The target is Selenoprotein F from Rhabditida, possibly a single domain of the protein.

Target sequence: MDCRCSANKVEAEHKKYPLAHIEICECNLARFPQVQAFVKSDMVNQWGSHVKVRHVRGTLPTIKLKDVYGETQQTMNIEKWDTDTITEFLNAWIDY

Starting minibinder sequence: SRIRRLRRRLARMRRFIMERGRSASLEERRRTRESASRFLEEAAELGLLTDAQVAEIRRFIESTDVDDVEDFRNMLTYFYIKMRRPLRAAD

Backbone model:
């Protein structure tokens, strides 16, 4: 009961993912200075290998949340976000 | 209490973002943005945010193009993030 209750307390309200890719393109990254600051600094390293930066030609800044098999489960445009919002989003949705 | 109700609404918003937000109809997205605006004003009335925080969040909500599903989802997720900590700290 207690073990199952603990696990169930986080299931629906706190669905989390083991991996995220932050997709950017250097071709347009300067247009999104907060995203640029995030990915070019140690801020992006807070989650170790659970968060990876990927360079995708032509993309707008995007986070893809992935399952244990590496399959994308959620996609979120982040171009309007500041560094604090990006950080707190990853804290809320990454299982690390 | 008002805070408990807001917390429940925020929890529902988290699920909505990840489960239904991409498929939400335009009418549903409009209602959700209006609901976020009312949520913000209620949180402000309860003293959960500084005036600067309220102004920033209001501007973000008001600048959102709800016809663009990704812009809507970006706004709603931003809102959830900005409200998460103030509501957890309220007691």

Every structure and binding effect described here comes from computation, and none has been measured.

The first step swaps S63Y into the binder's third helix, and predicted affinity falls. The serine only grazes target K80, and the much larger tyrosine does no more. Binder K82 gains a hydrogen bond to target T85, so the contacts do not explain the decline. The starting design remains the baseline.

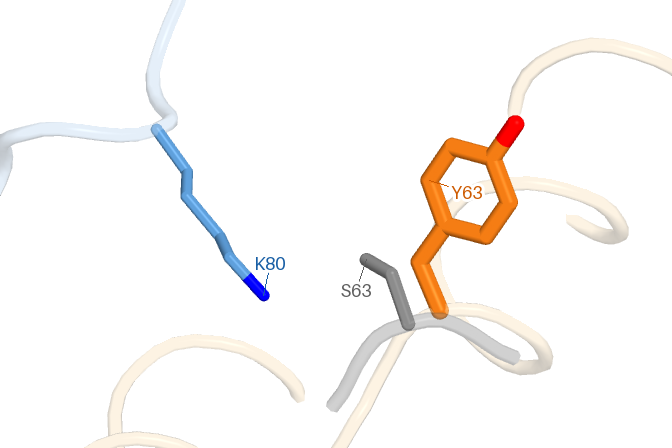
Binder swap S63Y near target K80, with the old side chain in gray, the new one in orange and target residues in blue. Here and below, any dashes link polar atoms that lie close in one sampled model; the text goes by what most predictions agree on, which may be fewer bonds.

With D71N, in the fourth helix, predicted affinity holds about level. The aspartate forms a salt bridge with target K80, whereas asparagine, similar in shape but uncharged, only brushes that lysine. The charge pair seems to contribute little, as is common where water competes for both partners. The baseline keeps D71.

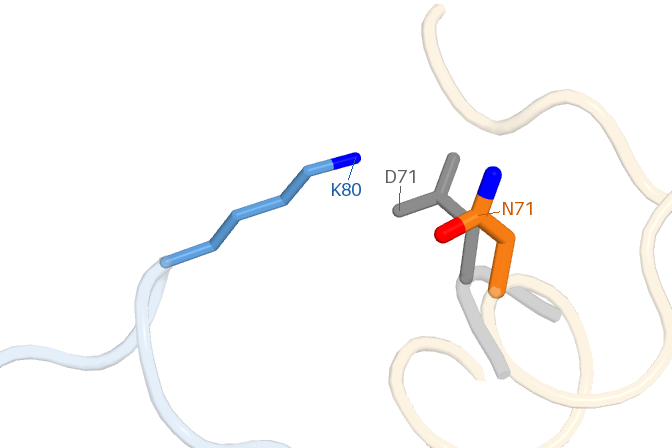
Binder swap D71N beside target K80.

R14M, in the first helix, makes predicted affinity fall sharply. The arginine hydrogen-bonds to the target backbone at E13, K15 and A92 and lies against E13, H14 and W93. Methionine still touches H14 and W93 but has no donors for those bonds, and binder N74 also loses its backbone hydrogen bond to target W81. A long nonpolar chain is apparently insufficient here, and R14 stays.

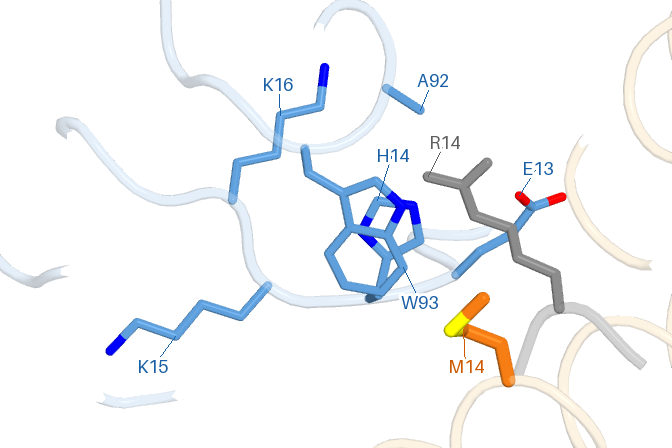
Binder swap R14M with target E13, H14, K15, K16, A92 and W93.

The next step, R85N, leaves predicted affinity essentially unchanged. In the fourth helix, the arginine pairs with target E88, which the shorter, neutral asparagine hardly reaches. Binder R15 picks up a contact with target E13. Either that compensates or the salt bridge is worth little, and the baseline is unaltered.

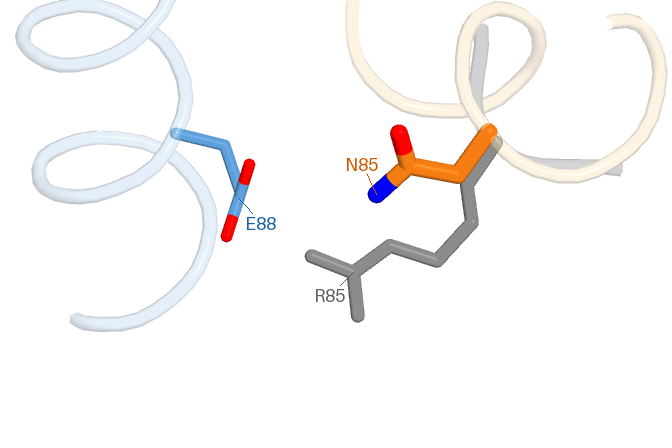
Binder swap R85N beside target E88.

T77A follows, and predicted affinity rises substantially. From the fourth helix, the threonine faces a hydrophobic patch formed by target M76, W81 and F89. Alanine keeps contact with M76 and W81. Elsewhere, binder K82 gains a hydrogen bond to target T85, while binder R14 lets go of target E13. Alanine favors a helix more than threonine does and brings no hydroxyl into the patch, so a steadier helix or an easier fit may explain the gain. This design becomes the baseline.

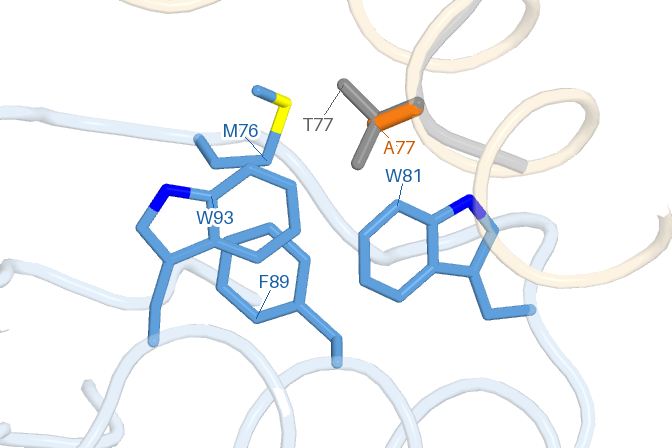
Binder swap T77A with target M76, W81, F89 and W93.

Under T64I, predicted affinity falls steeply. The threonine sits in a binder loop and has no consistent contact with the target, and isoleucine merely skims target K80. The contacts leave so large a drop unexplained, although the loop's shape might depend on the threonine hydroxyl. The swap is discarded.

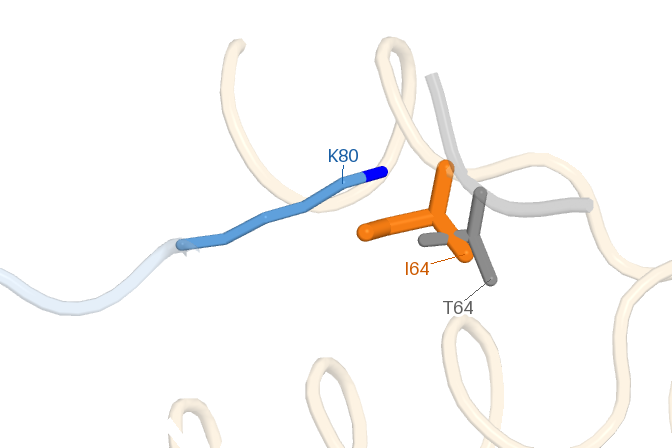
Binder swap T64I near target K80.

D71F and K82L enter the fourth helix together, and predicted affinity falls a long way. In the baseline, D71 pairs with target K80, while binder K82 forms salt bridges with target D82 and D84 and a hydrogen bond with T85. The variant cannot be placed reliably on the target, so its contacts are unknown. Hydrophobic side chains plausibly suit these charged surroundings poorly, but the cost cannot be assigned to either swap. Neither is kept.

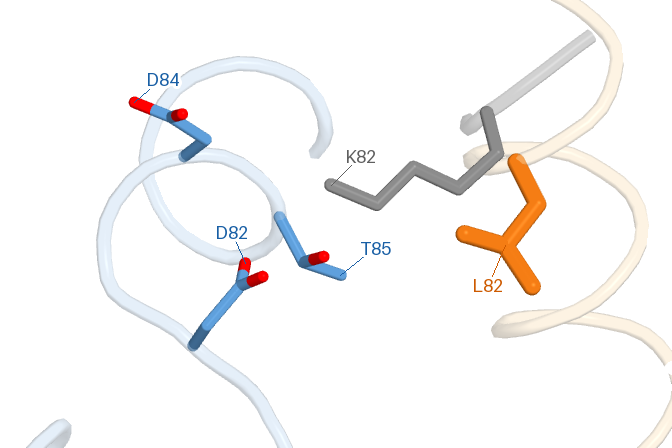
Binder swap K82L with target D82, D84 and T85.

Predicted affinity rises with M18D, in the first helix. The methionine rests against target Q74, F89 and W93, with a backbone hydrogen bond to Q74. Aspartate gives up that packing, retains the bond and adds another to W93, whose ring NH can donate to a carboxylate. Binder I17 now meets W93 and binder R73 hydrogen-bonds to Q74, although binder K82 loses its links to target D82 and T85. A short polar group seems to suit this edge of the hydrophobic patch. The baseline now carries T77A and M18D.

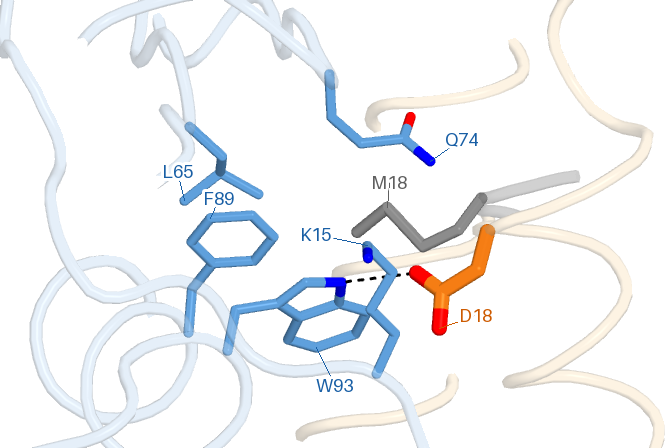
Binder swap M18D with target K15, L65, Q74, F89 and W93.

When D71P is introduced, predicted affinity falls. Proline loses the salt bridge to target K80 and makes no lasting contact of its own. Binder N74 also loses a hydrogen bond to target W81, and A77 loses a baseline contact with target F89, while binder R84 gains a salt bridge to target E88. Since D71N removed the charge harmlessly, the likelier cause is proline's rigid backbone disturbing the fourth helix. D71 remains.

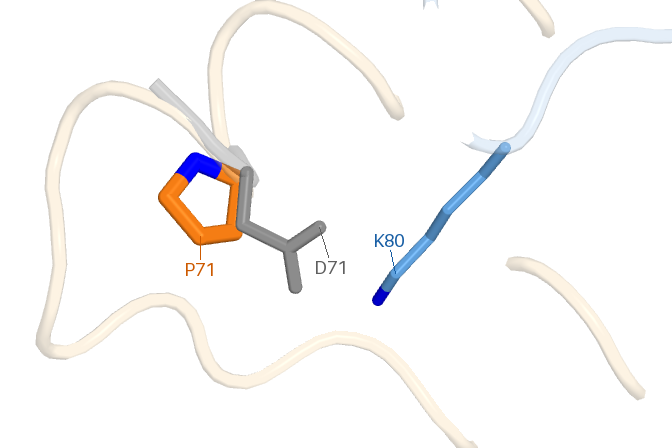
Binder swap D71P near target K80.

Pairing I17Y in the first helix with N74V in the fourth also makes predicted affinity fall. The tyrosine keeps isoleucine's contact with target W93, extends to M76 and Q74, and hydrogen-bonds to Q74. The valine lies against target M76 and W81 but lacks the asparagine's hydrogen bonds to N77 and W81. Losing those bonds may outweigh the added packing, though this step cannot separate the swaps. The baseline stands.

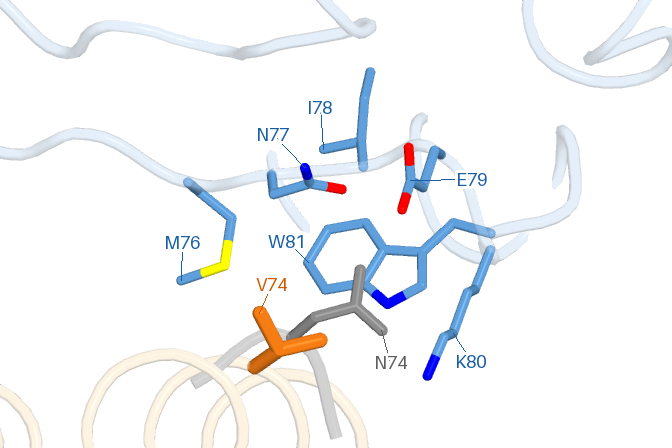
Binder swap N74V with target M76, N77, I78, E79, K80 and W81.

D71P returns alongside Y78K, and predicted affinity again falls. Proline forfeits the pairing with target K80, while lysine, further along the fourth helix, touches target W81 as the tyrosine did. Binder F60 loses contact with K80, and N74 loses its backbone bond to W81. D71P alone gives a comparable decline, so there is no clear sign that Y78K adds harm or offers a rescue. Both are dropped.

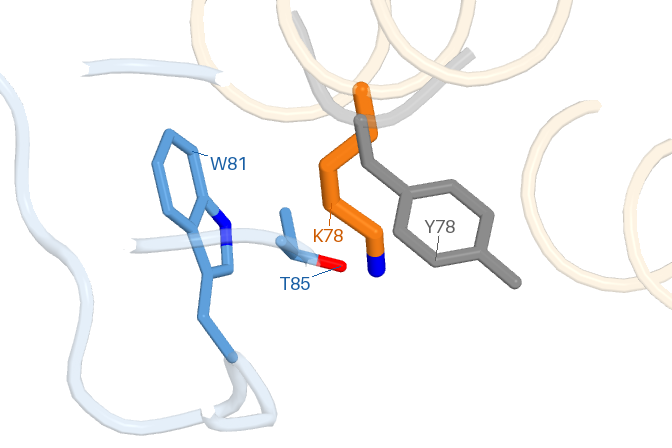
Binder swap Y78K with target W81 and T85.

Reversing a charge with E70K has little effect on predicted affinity. This fourth-helix glutamate makes only glancing contact with target T75 and N77, and lysine just reaches N77. Neither forms a salt bridge with the target, which probably explains the indifference to charge. The baseline keeps E70.

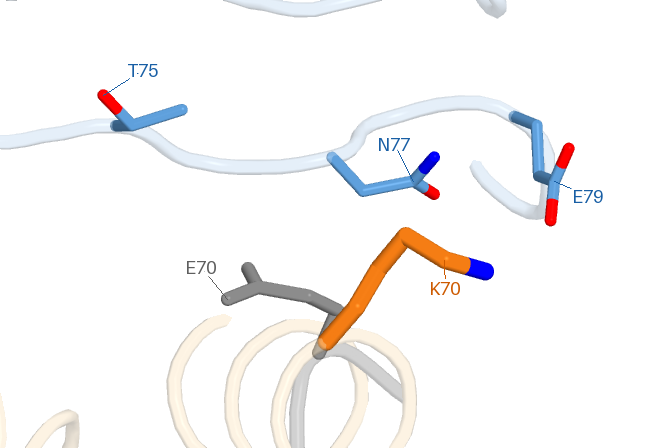
Binder swap E70K with target T75, N77 and E79.

R14S brings a large fall in predicted affinity. Serine is too short to reproduce the arginine's packing against target H14 and W93 or its bonds to the backbone of K15 and A92, and it only grazes A12. Binder D18 also loses its hydrogen bond to W93, and N74 its backbone bond to target W81. Together with R14M, this suggests that the position needs both reach and hydrogen-bond donors. R14 is retained.

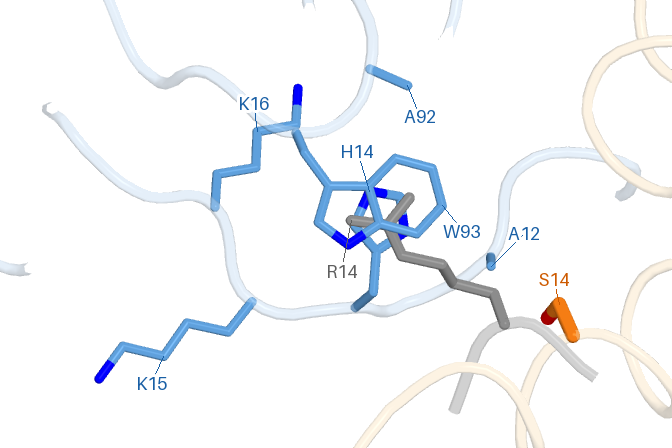
Binder swap R14S with target A12, H14, K15, K16, A92 and W93.

For D18F combined with Y78P, predicted affinity falls markedly. The baseline's D18 hydrogen-bonds to target Q74 and W93, and Y78 leans on target W81. No dependable binding arrangement emerges for the variant. Phenylalanine cannot accept the bond from W93, and proline within the fourth helix is likely to bend it, so either or both could be responsible. The pair is set aside.

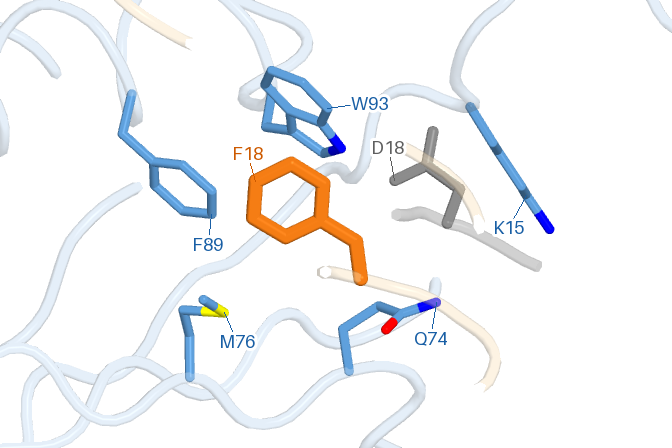
Binder swap D18F with target K15, Q74, M76, F89 and W93.

E70D and N74S shorten two side chains in the fourth helix, and predicted affinity rises. Aspartate, like the glutamate before it, is only marginally in contact with target N77. Serine preserves the asparagine's hydrogen bonds to W81 and the N77 backbone, while its packing shifts from W81 to N77. Binder F60 now meets target W81, Y78 reaches target T85, and K82 regains its salt bridge with target D82. A smaller polar residue at 74 may let its neighbors settle closer, but neither swap is tested alone. Both join the baseline.

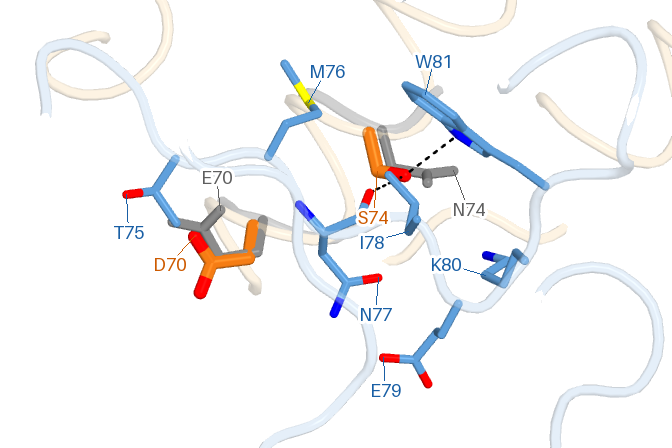
Binder swaps N74S and E70D with target T75, M76, N77, I78, E79, K80 and W81.

Predicted affinity barely moves with E41D and I81V. Position 41, in the second helix, has no regular target contact with either acid. In the fourth helix, valine touches target T85, E88 and F89 just as isoleucine does, suggesting that the extra carbon is dispensable. Binder R84 and R88 gain salt bridges to target E11 without evident net benefit. The baseline does not change.

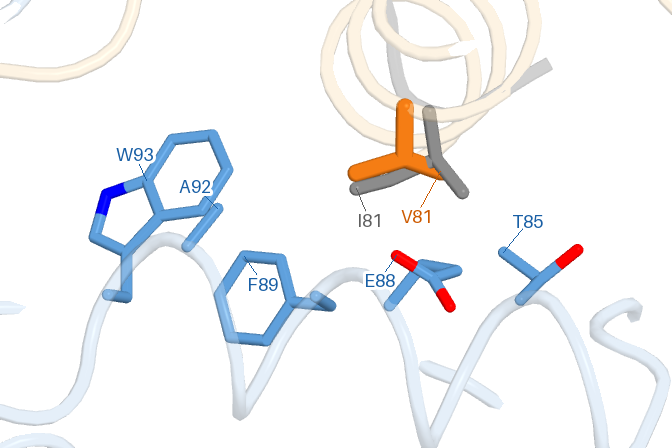
Binder swap I81V with target T85, E88, F89, A92 and W93.

Y80F, in the fourth helix, leaves predicted affinity about where it was. Both rings lie against target W93, so the tyrosine hydroxyl appears unnecessary. Binder R84 gains a salt bridge with target E88, again with no clear overall effect. The baseline keeps Y80.

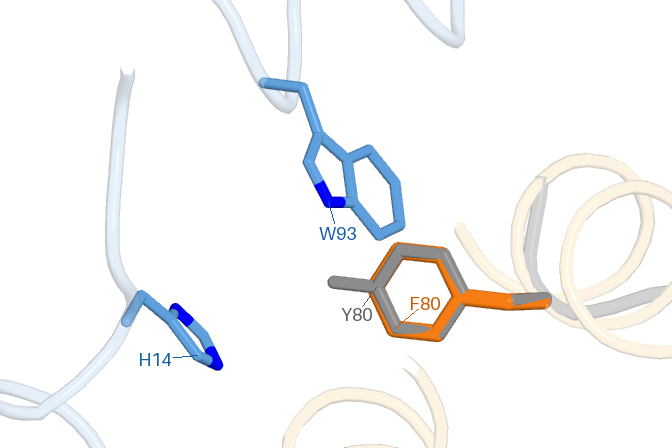
Binder swap Y80F with target H14 and W93.

The best design overall carries M18D, E70D, N74S and T77A. Its predicted affinity is far above that of the starting design, and its interface is modelled with confidence.

Final sequence: SRIRRLRRRLARMRRFIDERGRSASLEERRRTRESASRFLEEAAELGLLTDAQVAEIRRFIESTDVDDVDDFRSMLAYFYIKMRRPLRAAD

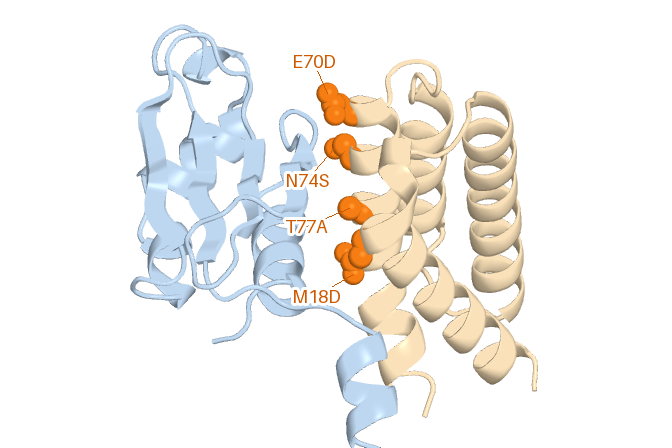
The final complex, with the target in pale blue, the binder in pale orange and side chains that differ from the start as orange spheres.

For this target, the predictions favor a binder whose first and fourth helices cover the hydrophobic surface of M76, W81, F89 and W93 and make hydrogen bonds around its edge. At binder position 14 they favor arginine, which lies along target H14 and W93 and bonds to the backbone of K15 and A92. Position 18 does better with a short acceptor, aspartate, than with methionine. Position 77 prefers a small alanine to threonine against the hydrophobic patch. At 74, the favored design has a small polar serine that bonds to target N77 and W81, although its benefit is seen only together with E70D.

Around these positions, the models accept tyrosine or phenylalanine at binder position 80 against target W93, and isoleucine or valine at 81 against target F89. Charge appears to matter little at binder positions 70, 71 and 85, so a modelled salt bridge is not in itself evidence of stronger binding.

The predictions argue against replacing binder R14 with a short or nonpolar residue, putting proline in the fourth helix, or placing tyrosine at 63 or isoleucine at 64. They also disfavor the combinations that trade polar contacts at 18, 71, 74 or 82 for hydrophobic side chains, although the individual swaps in those pairs remain untested.